Biochemist: The target is small ubiquitin-related modifier (SUMO): MSGAGEDEKKPAGDGGAHINLKVKSQDGNEVFFRIKRSTQLKKLMNAYCDRQSVDIKSIAFLFDGRRLNSEQTPDQLEMEDGDEIDAMLHQTGGFLQVV

The starting minibinder is: SMIERLAKEIVKEVMEGKPLYFEKVVFSEKEKEEFKRLIRKELSKYNYKEVYSGLYEGREYLVFKVGSKLRIVFTFEGLKLLRVIPYILIN

Modelled complex:
Amino acid sequence: MSGAGEDEKKPAGDGGAHINLKVKSQDGNEVFFRIKRSTQLKKLMNAYCDRQSVDIKSIAFLFDGRRLNSEQTPDQLEMEDGDEIDAMLHQTGGFLQVV
Amino acid sequence: SMIERLAKEIVKEVMEGKPLYFEKVVFSEKEKEEFKRLIRKELSKYNYKEVYSGLYEGREYLVFKVGSKLRIVFTFEGLKLLRVIPYILIN
């Protein structure tokens, strides 16, 4: 998201402390965030779940194919402006039988 | 009208957290100003503030703050609506 996120934040200047991240769900829905590099990703995860009206316990967040820890920050994960996070629905415990 | 339907749908989908789908729209000058007015009318149902309207590097941006975290950026190229990006600001 190198250009698109910055273009969409114009005309406000980027203070350099924030990066743009995109959270993409399995259905192709995208939610854009502007977050400080030092802020724990739990805030982003909570905000995503609130906006999408989903239970945070039902969602796994992945970056570069690895599951994110809510205590981690963009800095610790070396995230760059425009990076993508995948939001994946967990299925726990149950089996739906269709037929 | 098409312009009114478009403005209502955009704001509705943004505020509901749903994906935005629209074909690129080319306005007349009157329609563009009406579209902007209608967007402001729809946003008046919420706690909103218009925080930017103007040109930057050949494109026009119209930016709203809705509540404490939501930002909506409208991008125009001349009379064409190029994109609408809602984003959430995390401090």

All structures and binding outcomes here are predicted rather than measured.

What does the binder mutation p.Val51Ile do?

Structural biologist: Val51, in the binder's second strand, has no steady contact with the target. Predicted affinity falls, so the starting design remains our baseline. The mutant cannot be placed reliably on the target, and the contacts don't explain why.

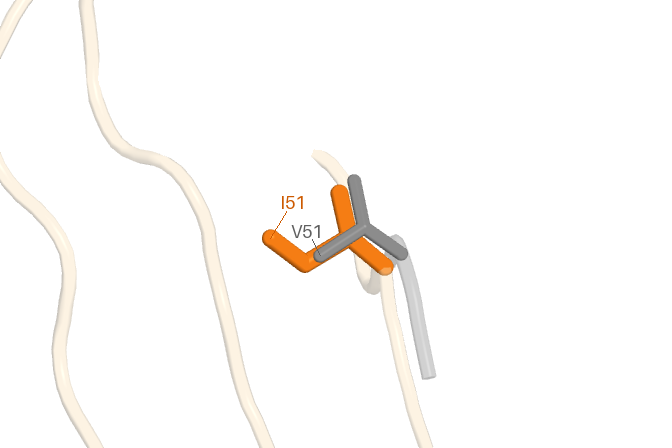
Close-up of p.Val51Ile, old side chain gray and new orange; target residues, blue in these views, are too distant to appear. Dashes in these pictures mark polar contacts in a single prediction; only those that persist from model to model count as bonds in the text.

Biochemist: What about p.Tyr87Pro with p.Leu89Ile?

Structural biologist: Both sit in the binder's fifth strand, Tyr87 against target Phe32 and Leu89 against target Arg34. Predicted affinity falls sharply. No convincing complex emerges. Proline lacks a backbone NH and may distort this strand where it pairs with the target, though the two mutations aren't separated.

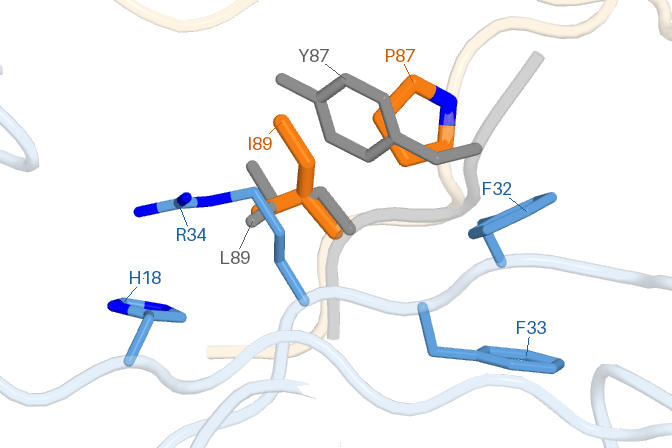
The p.Tyr87Pro and p.Leu89Ile sites with target His18, Phe32, Phe33 and Arg34.

Biochemist: And p.Leu89Phe with p.Asn91Tyr?

Structural biologist: Leu89 rests on target Arg34, while the binder's terminal Asn91 only grazes target Lys36, Thr39 and Lys43. Predicted affinity is essentially unchanged, and neither mutation is kept. Phe89 still lies on Arg34, and Tyr91 makes a backbone hydrogen bond to Lys43, so the rings seem tolerated without adding much.

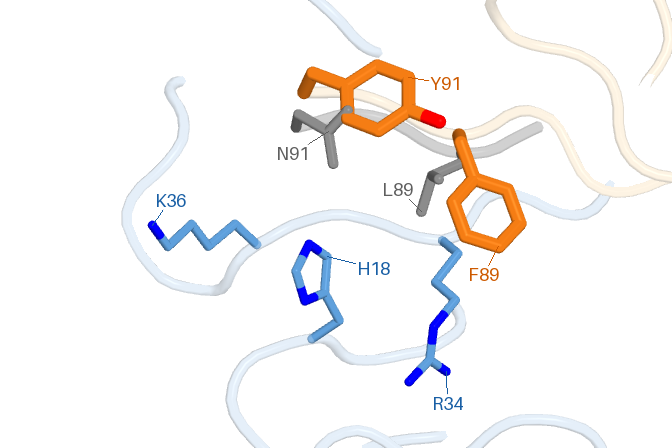
The p.Leu89Phe and p.Asn91Tyr sites with target His18, Arg34 and Lys36.

Biochemist: How does p.Val73Tyr with p.Ile90Asp fare?

Structural biologist: Val73, in the fourth strand, brushes target Glu8. Ile90, just past the fifth strand, nestles among target Phe33, Ile35 and Lys43 and pairs with the backbone of Arg34. The mutations are predicted to destabilize the complex greatly, leaving no reliable binding mode. Burying a carboxylate in a greasy site is a likely cause, although Tyr73 may contribute.

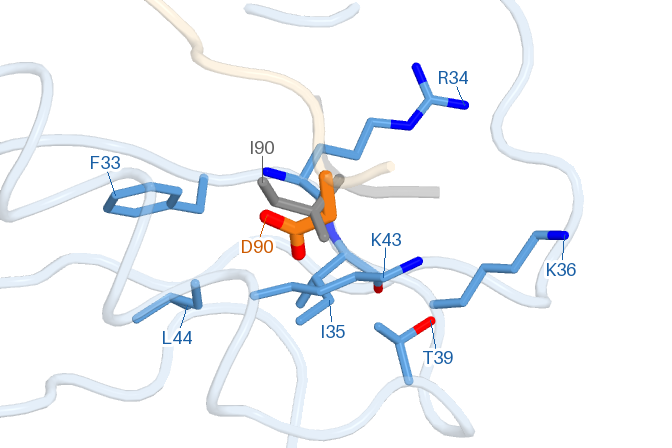
The p.Ile90Asp mutation overlaid on the baseline pose, near target Phe33, Ile35, Lys43 and Leu44.

Biochemist: What happens with p.Ile88Pro?

Structural biologist: Ile88, in the fifth strand, forms backbone hydrogen bonds with target Phe32 and Arg34 and leans on Phe33 and Arg51. Predicted affinity decreases steeply, and the binder's placement becomes uncertain. Proline cannot donate a backbone hydrogen bond, so it probably breaks the pairing between binder and target strands.

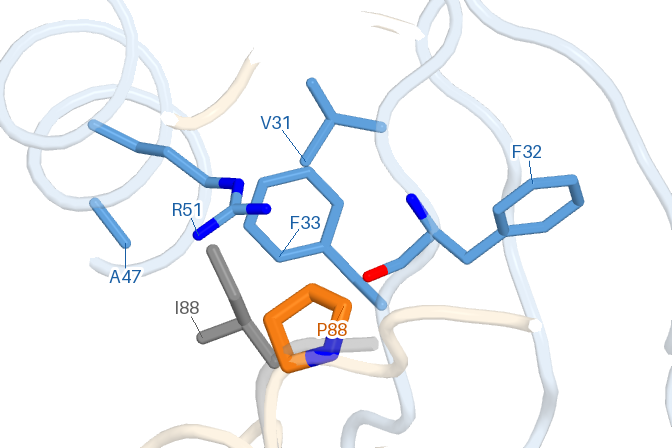
The p.Ile88Pro mutation overlaid on the baseline pose, near target Phe32, Phe33 and Arg51.

Biochemist: And p.Glu57Tyr with p.Ile85Tyr?

Structural biologist: Glu57 is a loop residue with no lasting target contact, while Ile85, in the fifth strand, touches target Phe32. Predicted affinity decreases. There is no dependable complex to inspect. Tyrosine may be too bulky beside Phe32, but either mutation could be responsible.

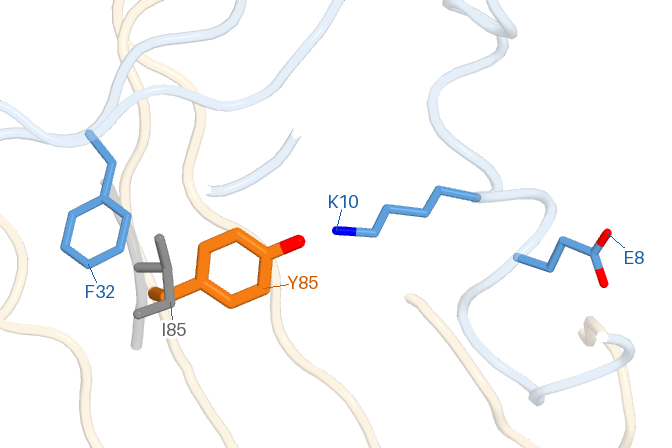
The p.Ile85Tyr site with target Glu8, Lys10 and Phe32.

Biochemist: What about p.Tyr61Asp with p.Tyr87Trp?

Structural biologist: Tyr61, in the third strand, has no steady target partner, and Tyr87 lies on target Phe32. Predicted affinity holds about level, so the baseline stays. The binder shifts: Asp61 forms a salt bridge with target Lys9, and Trp87 touches target Lys10 and Phe32 and hydrogen-bonds to Asn20. Binder Tyr52 and Pro86 gain contacts too, so extra contacts alone needn't improve a prediction.

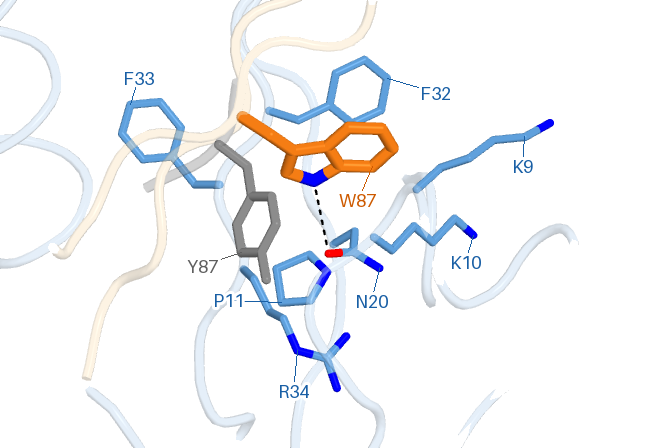
The p.Tyr87Trp site with target Lys10, Asn20 and Phe32.

Biochemist: What does p.Tyr56Gln do?

Structural biologist: Tyr56, in the second strand, makes no consistent target contact. Predicted affinity rises, and this mutant becomes the baseline. Gln56 doesn't engage the target either, but binder Ile90 gains a backbone hydrogen bond to target His18. The effect is presumably indirect.

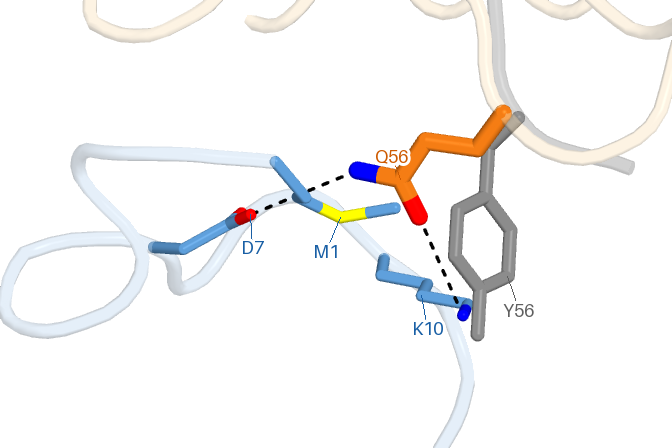
The p.Tyr56Gln site with target Met1, Asp7 and Lys10.

Biochemist: And p.Val51Ile on this baseline?

Structural biologist: Val51 still lacks a target partner. Predicted affinity falls again. Ile51 makes no steady contact, but binder Tyr87 trades target Arg34 for Asn20, and binder Ile90 and Asn91 lose backbone hydrogen bonds to target His18 and Thr39. Perhaps the extra carbon disturbs the binder's own packing.

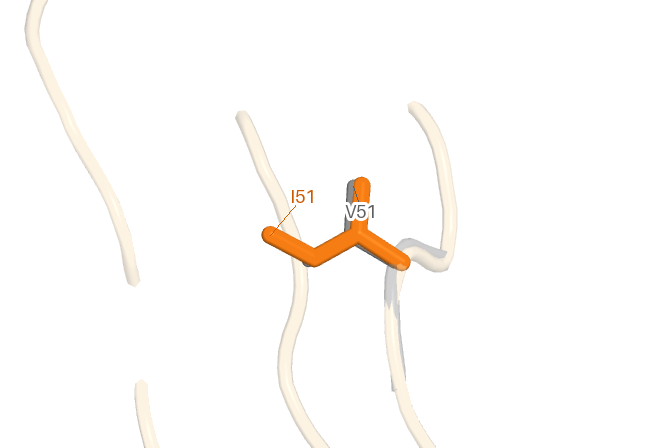
The p.Val51Ile site, with the baseline binder overlaid on the mutant's pose and no target residue nearby.

Biochemist: How about p.Ile85Val?

Structural biologist: Ile85 sits against target Phe32. Trimming it is predicted to destabilize the complex. Val85 still reaches Phe32, but the binder shifts. Its Pro86 gains contacts with target Val31, Phe32 and Arg51, while the bonds to target His18 and Thr39 disappear, as does binder Tyr87's contact with target Arg34. Isoleucine's size may help seat the strand.

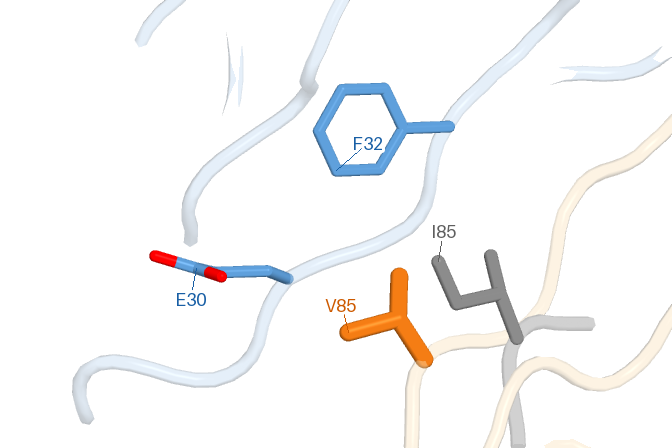
The p.Ile85Val site with target Glu30 and Phe32.

Biochemist: What about p.Pro86Phe with p.Asn91Tyr?

Structural biologist: Pro86, in the fifth strand, skims target Phe32 and Arg51. Asn91 now makes backbone hydrogen bonds to target Thr39 and Lys43. Predicted affinity falls a long way, with no trustworthy arrangement of the chains. Tyr91 is tolerated in the earlier pair, so I suspect the loss of proline's backbone constraint, though that isn't isolated.

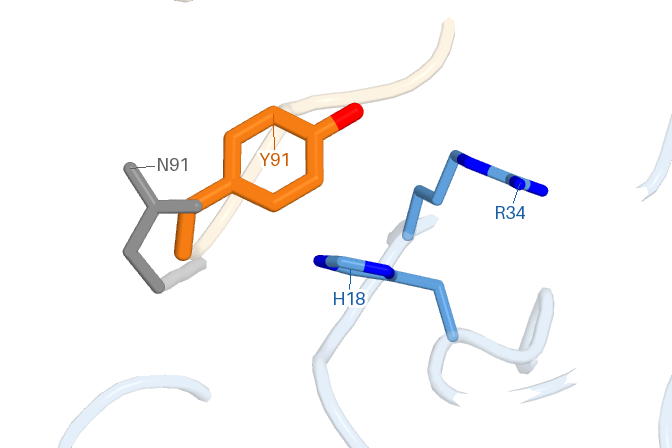
The p.Asn91Tyr site with target His18 and Arg34.

Biochemist: And p.Ile88Arg with p.Asn91Met?

Structural biologist: Ile88 pairs with the target strand and contacts target Phe33 and Arg51, while Asn91 bonds to target Thr39 and Lys43. Together the mutations are predicted to destabilize the complex severely. No clear binding mode remains. Arginine would put a positive charge in a hydrophobic contact beside Arg51, a plausible cause, although Met91 may share the blame.

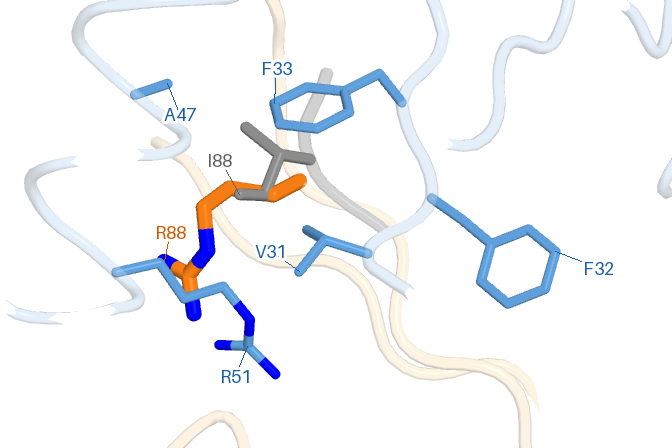
The p.Ile88Arg mutation overlaid on the baseline pose, near target Phe33, Ala47 and Arg51.

Biochemist: What happens with p.Lys18Tyr and p.Ile90Ala?

Structural biologist: Lys18, in a binder loop, just reaches target Asn29. Ile90 occupies the site lined by target Phe33, Ile35 and Lys43. There is a large decrease in predicted affinity, and the binder finds no definite position. Alanine probably leaves that site underfilled, with Tyr18's share unknown.

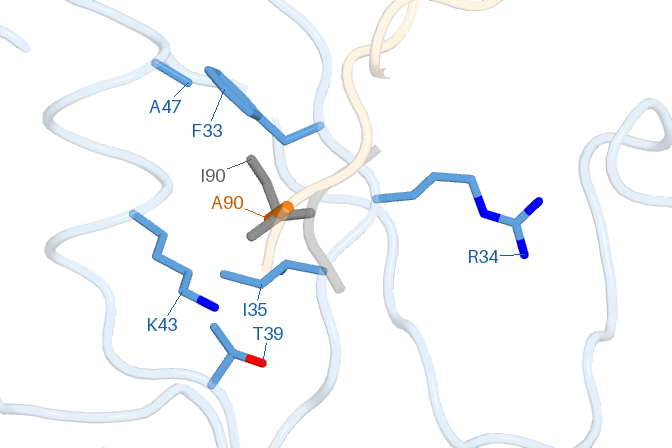
The p.Ile90Ala mutation overlaid on the baseline pose, near target Phe33, Ile35 and Lys43.

Biochemist: What does p.Ser53Asp do?

Structural biologist: Ser53, in the second strand, has no persistent target contact. Predicted affinity decreases. Asp53 has none either, yet binder Tyr87 swaps target Arg34 for Asn20, and the bonds to target His18 and Thr39 are lost. This resembles p.Val51Ile and suggests an indirect effect through the binder's sheet.

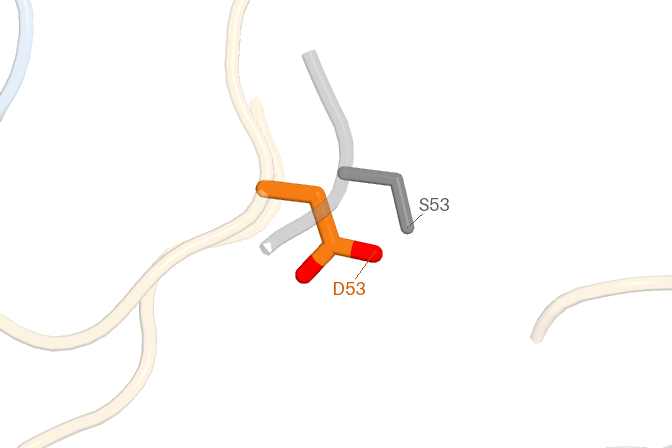
The p.Ser53Asp site, with no target residue close enough to draw.

Biochemist: And p.Gly17Asn with p.Tyr52Asp?

Structural biologist: Gly17, in a loop, lightly touches target Asn29, Arg51 and Gln52. Binder Tyr52, in the second strand, has no steady target partner. Predicted affinity falls. Asn17 hydrogen-bonds to target Arg51 and Gln52, but Asp52 gains nothing, and the bond to target His18 goes. Losing glycine's flexibility or tyrosine's ring may outweigh the new bonds.

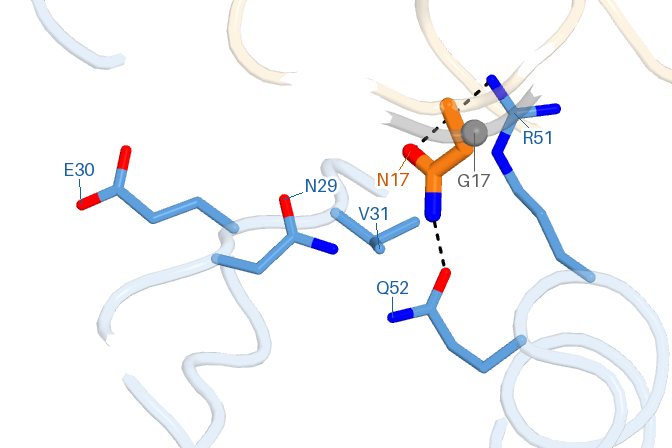
The p.Gly17Asn site with target Asn29, Arg51 and Gln52.

Biochemist: How does p.Lys18Leu with p.Ile88Arg fare?

Structural biologist: Lys18 grazes target Asn29, and Ile88 lies against target Phe33 and Arg51. Predicted affinity decreases sharply, with no credible complex. Two mutants now share Arg88 and this outcome, which points toward the arginine, though it never appears alone.

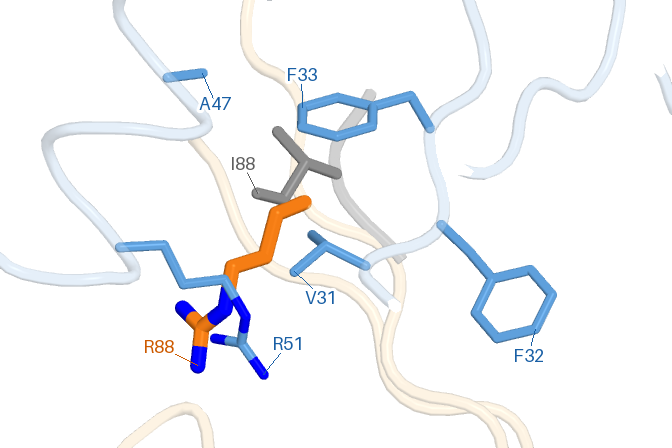
The p.Ile88Arg mutation superimposed on the baseline pose, beside target Phe32, Phe33 and Arg51.

Biochemist: What about p.Gln56Tyr with p.Tyr61Trp?

Structural biologist: Gln56 has no steady target contact, while Tyr61 touches target Pro11 in this baseline. The pair is predicted to stabilize the complex and is carried forward. Trp61 keeps the Pro11 contact, the restored Tyr56 lies along target Glu8, Lys9, Lys10 and Pro11, and binder Tyr52 hydrogen-bonds to the backbone of target Lys9. Only Trp61 distinguishes this mutant from the starting design, where Tyr56 lacks those contacts. The larger ring may therefore help form an aromatic platform for the target's N-terminal loop.

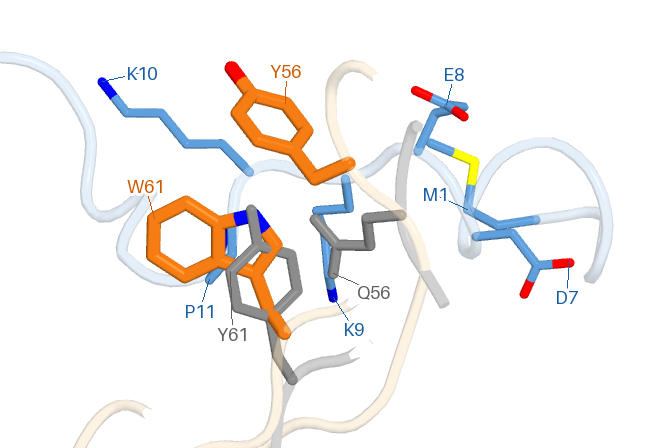
The p.Gln56Tyr and p.Tyr61Trp sites with target Glu8, Lys9, Lys10 and Pro11.

Biochemist: And p.Ile90Leu?

Structural biologist: Ile90 now sits among target Phe33, Ile35, Lys43 and Leu44, with backbone hydrogen bonds to Arg34 and His18. Predicted affinity increases greatly, and the mutation is kept. Leu90 retains that packing and the Arg34 pairing, and its backbone bonds to Lys43 instead of His18, while binder Asn91 loses its bond to Lys43. Binder Glu16, Pro19 and Tyr21 gain contacts with target Arg51, Phe32 and Glu30, respectively. Leucine branches farther from the backbone than isoleucine, which may fit the site better and let the whole binder settle.

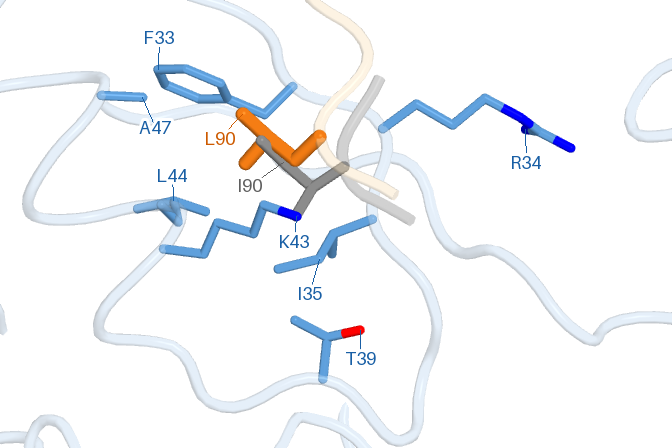
The p.Ile90Leu site with target Phe33, Arg34, Ile35, Lys43 and Leu44.

Biochemist: Which design comes out best overall?

Structural biologist: That one, with predicted affinity far above the start. Its net changes are p.Tyr61Trp and p.Ile90Leu, giving: SMIERLAKEIVKEVMEGKPLYFEKVVFSEKEKEEFKRLIRKELSKYNYKEVYSGLYEGREWLVFKVGSKLRIVFTFEGLKLLRVIPYILLN

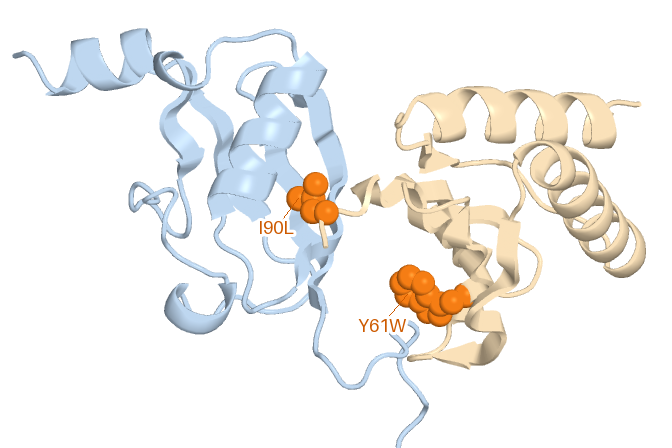
The whole final complex, target pale blue and binder pale orange, with the side chains from p.Tyr61Trp and p.Ile90Leu as orange spheres.

Biochemist: So what does this target want from a binder?

Structural biologist: The predictions favor a binder strand that pairs with the backbone of target Phe32 and Arg34 and sets aliphatic side chains between the target's strand and helix. Binder Ile88 meets target Phe33 and Arg51, and binder position 90, best as leucine among the residues tried, meets target Phe33, Ile35, Lys43 and Leu44. On the strand's other face, binder Ile85 and an aromatic residue at 87 cover target Phe32, while leucine or phenylalanine at 89 covers target Arg34. The predictions also favor binder Tyr52, Tyr56 and Trp61 together against the target loop from Glu8 to Pro11.

They disfavor proline at binder position 88, valine at 85, and isoleucine at 51 or aspartate at 53, even though those last two make no steady target contact. On the less certain evidence of paired mutations, they also argue against proline at 87, replacing Pro86, tyrosine at 85, arginine at 88, and aspartate or alanine at 90.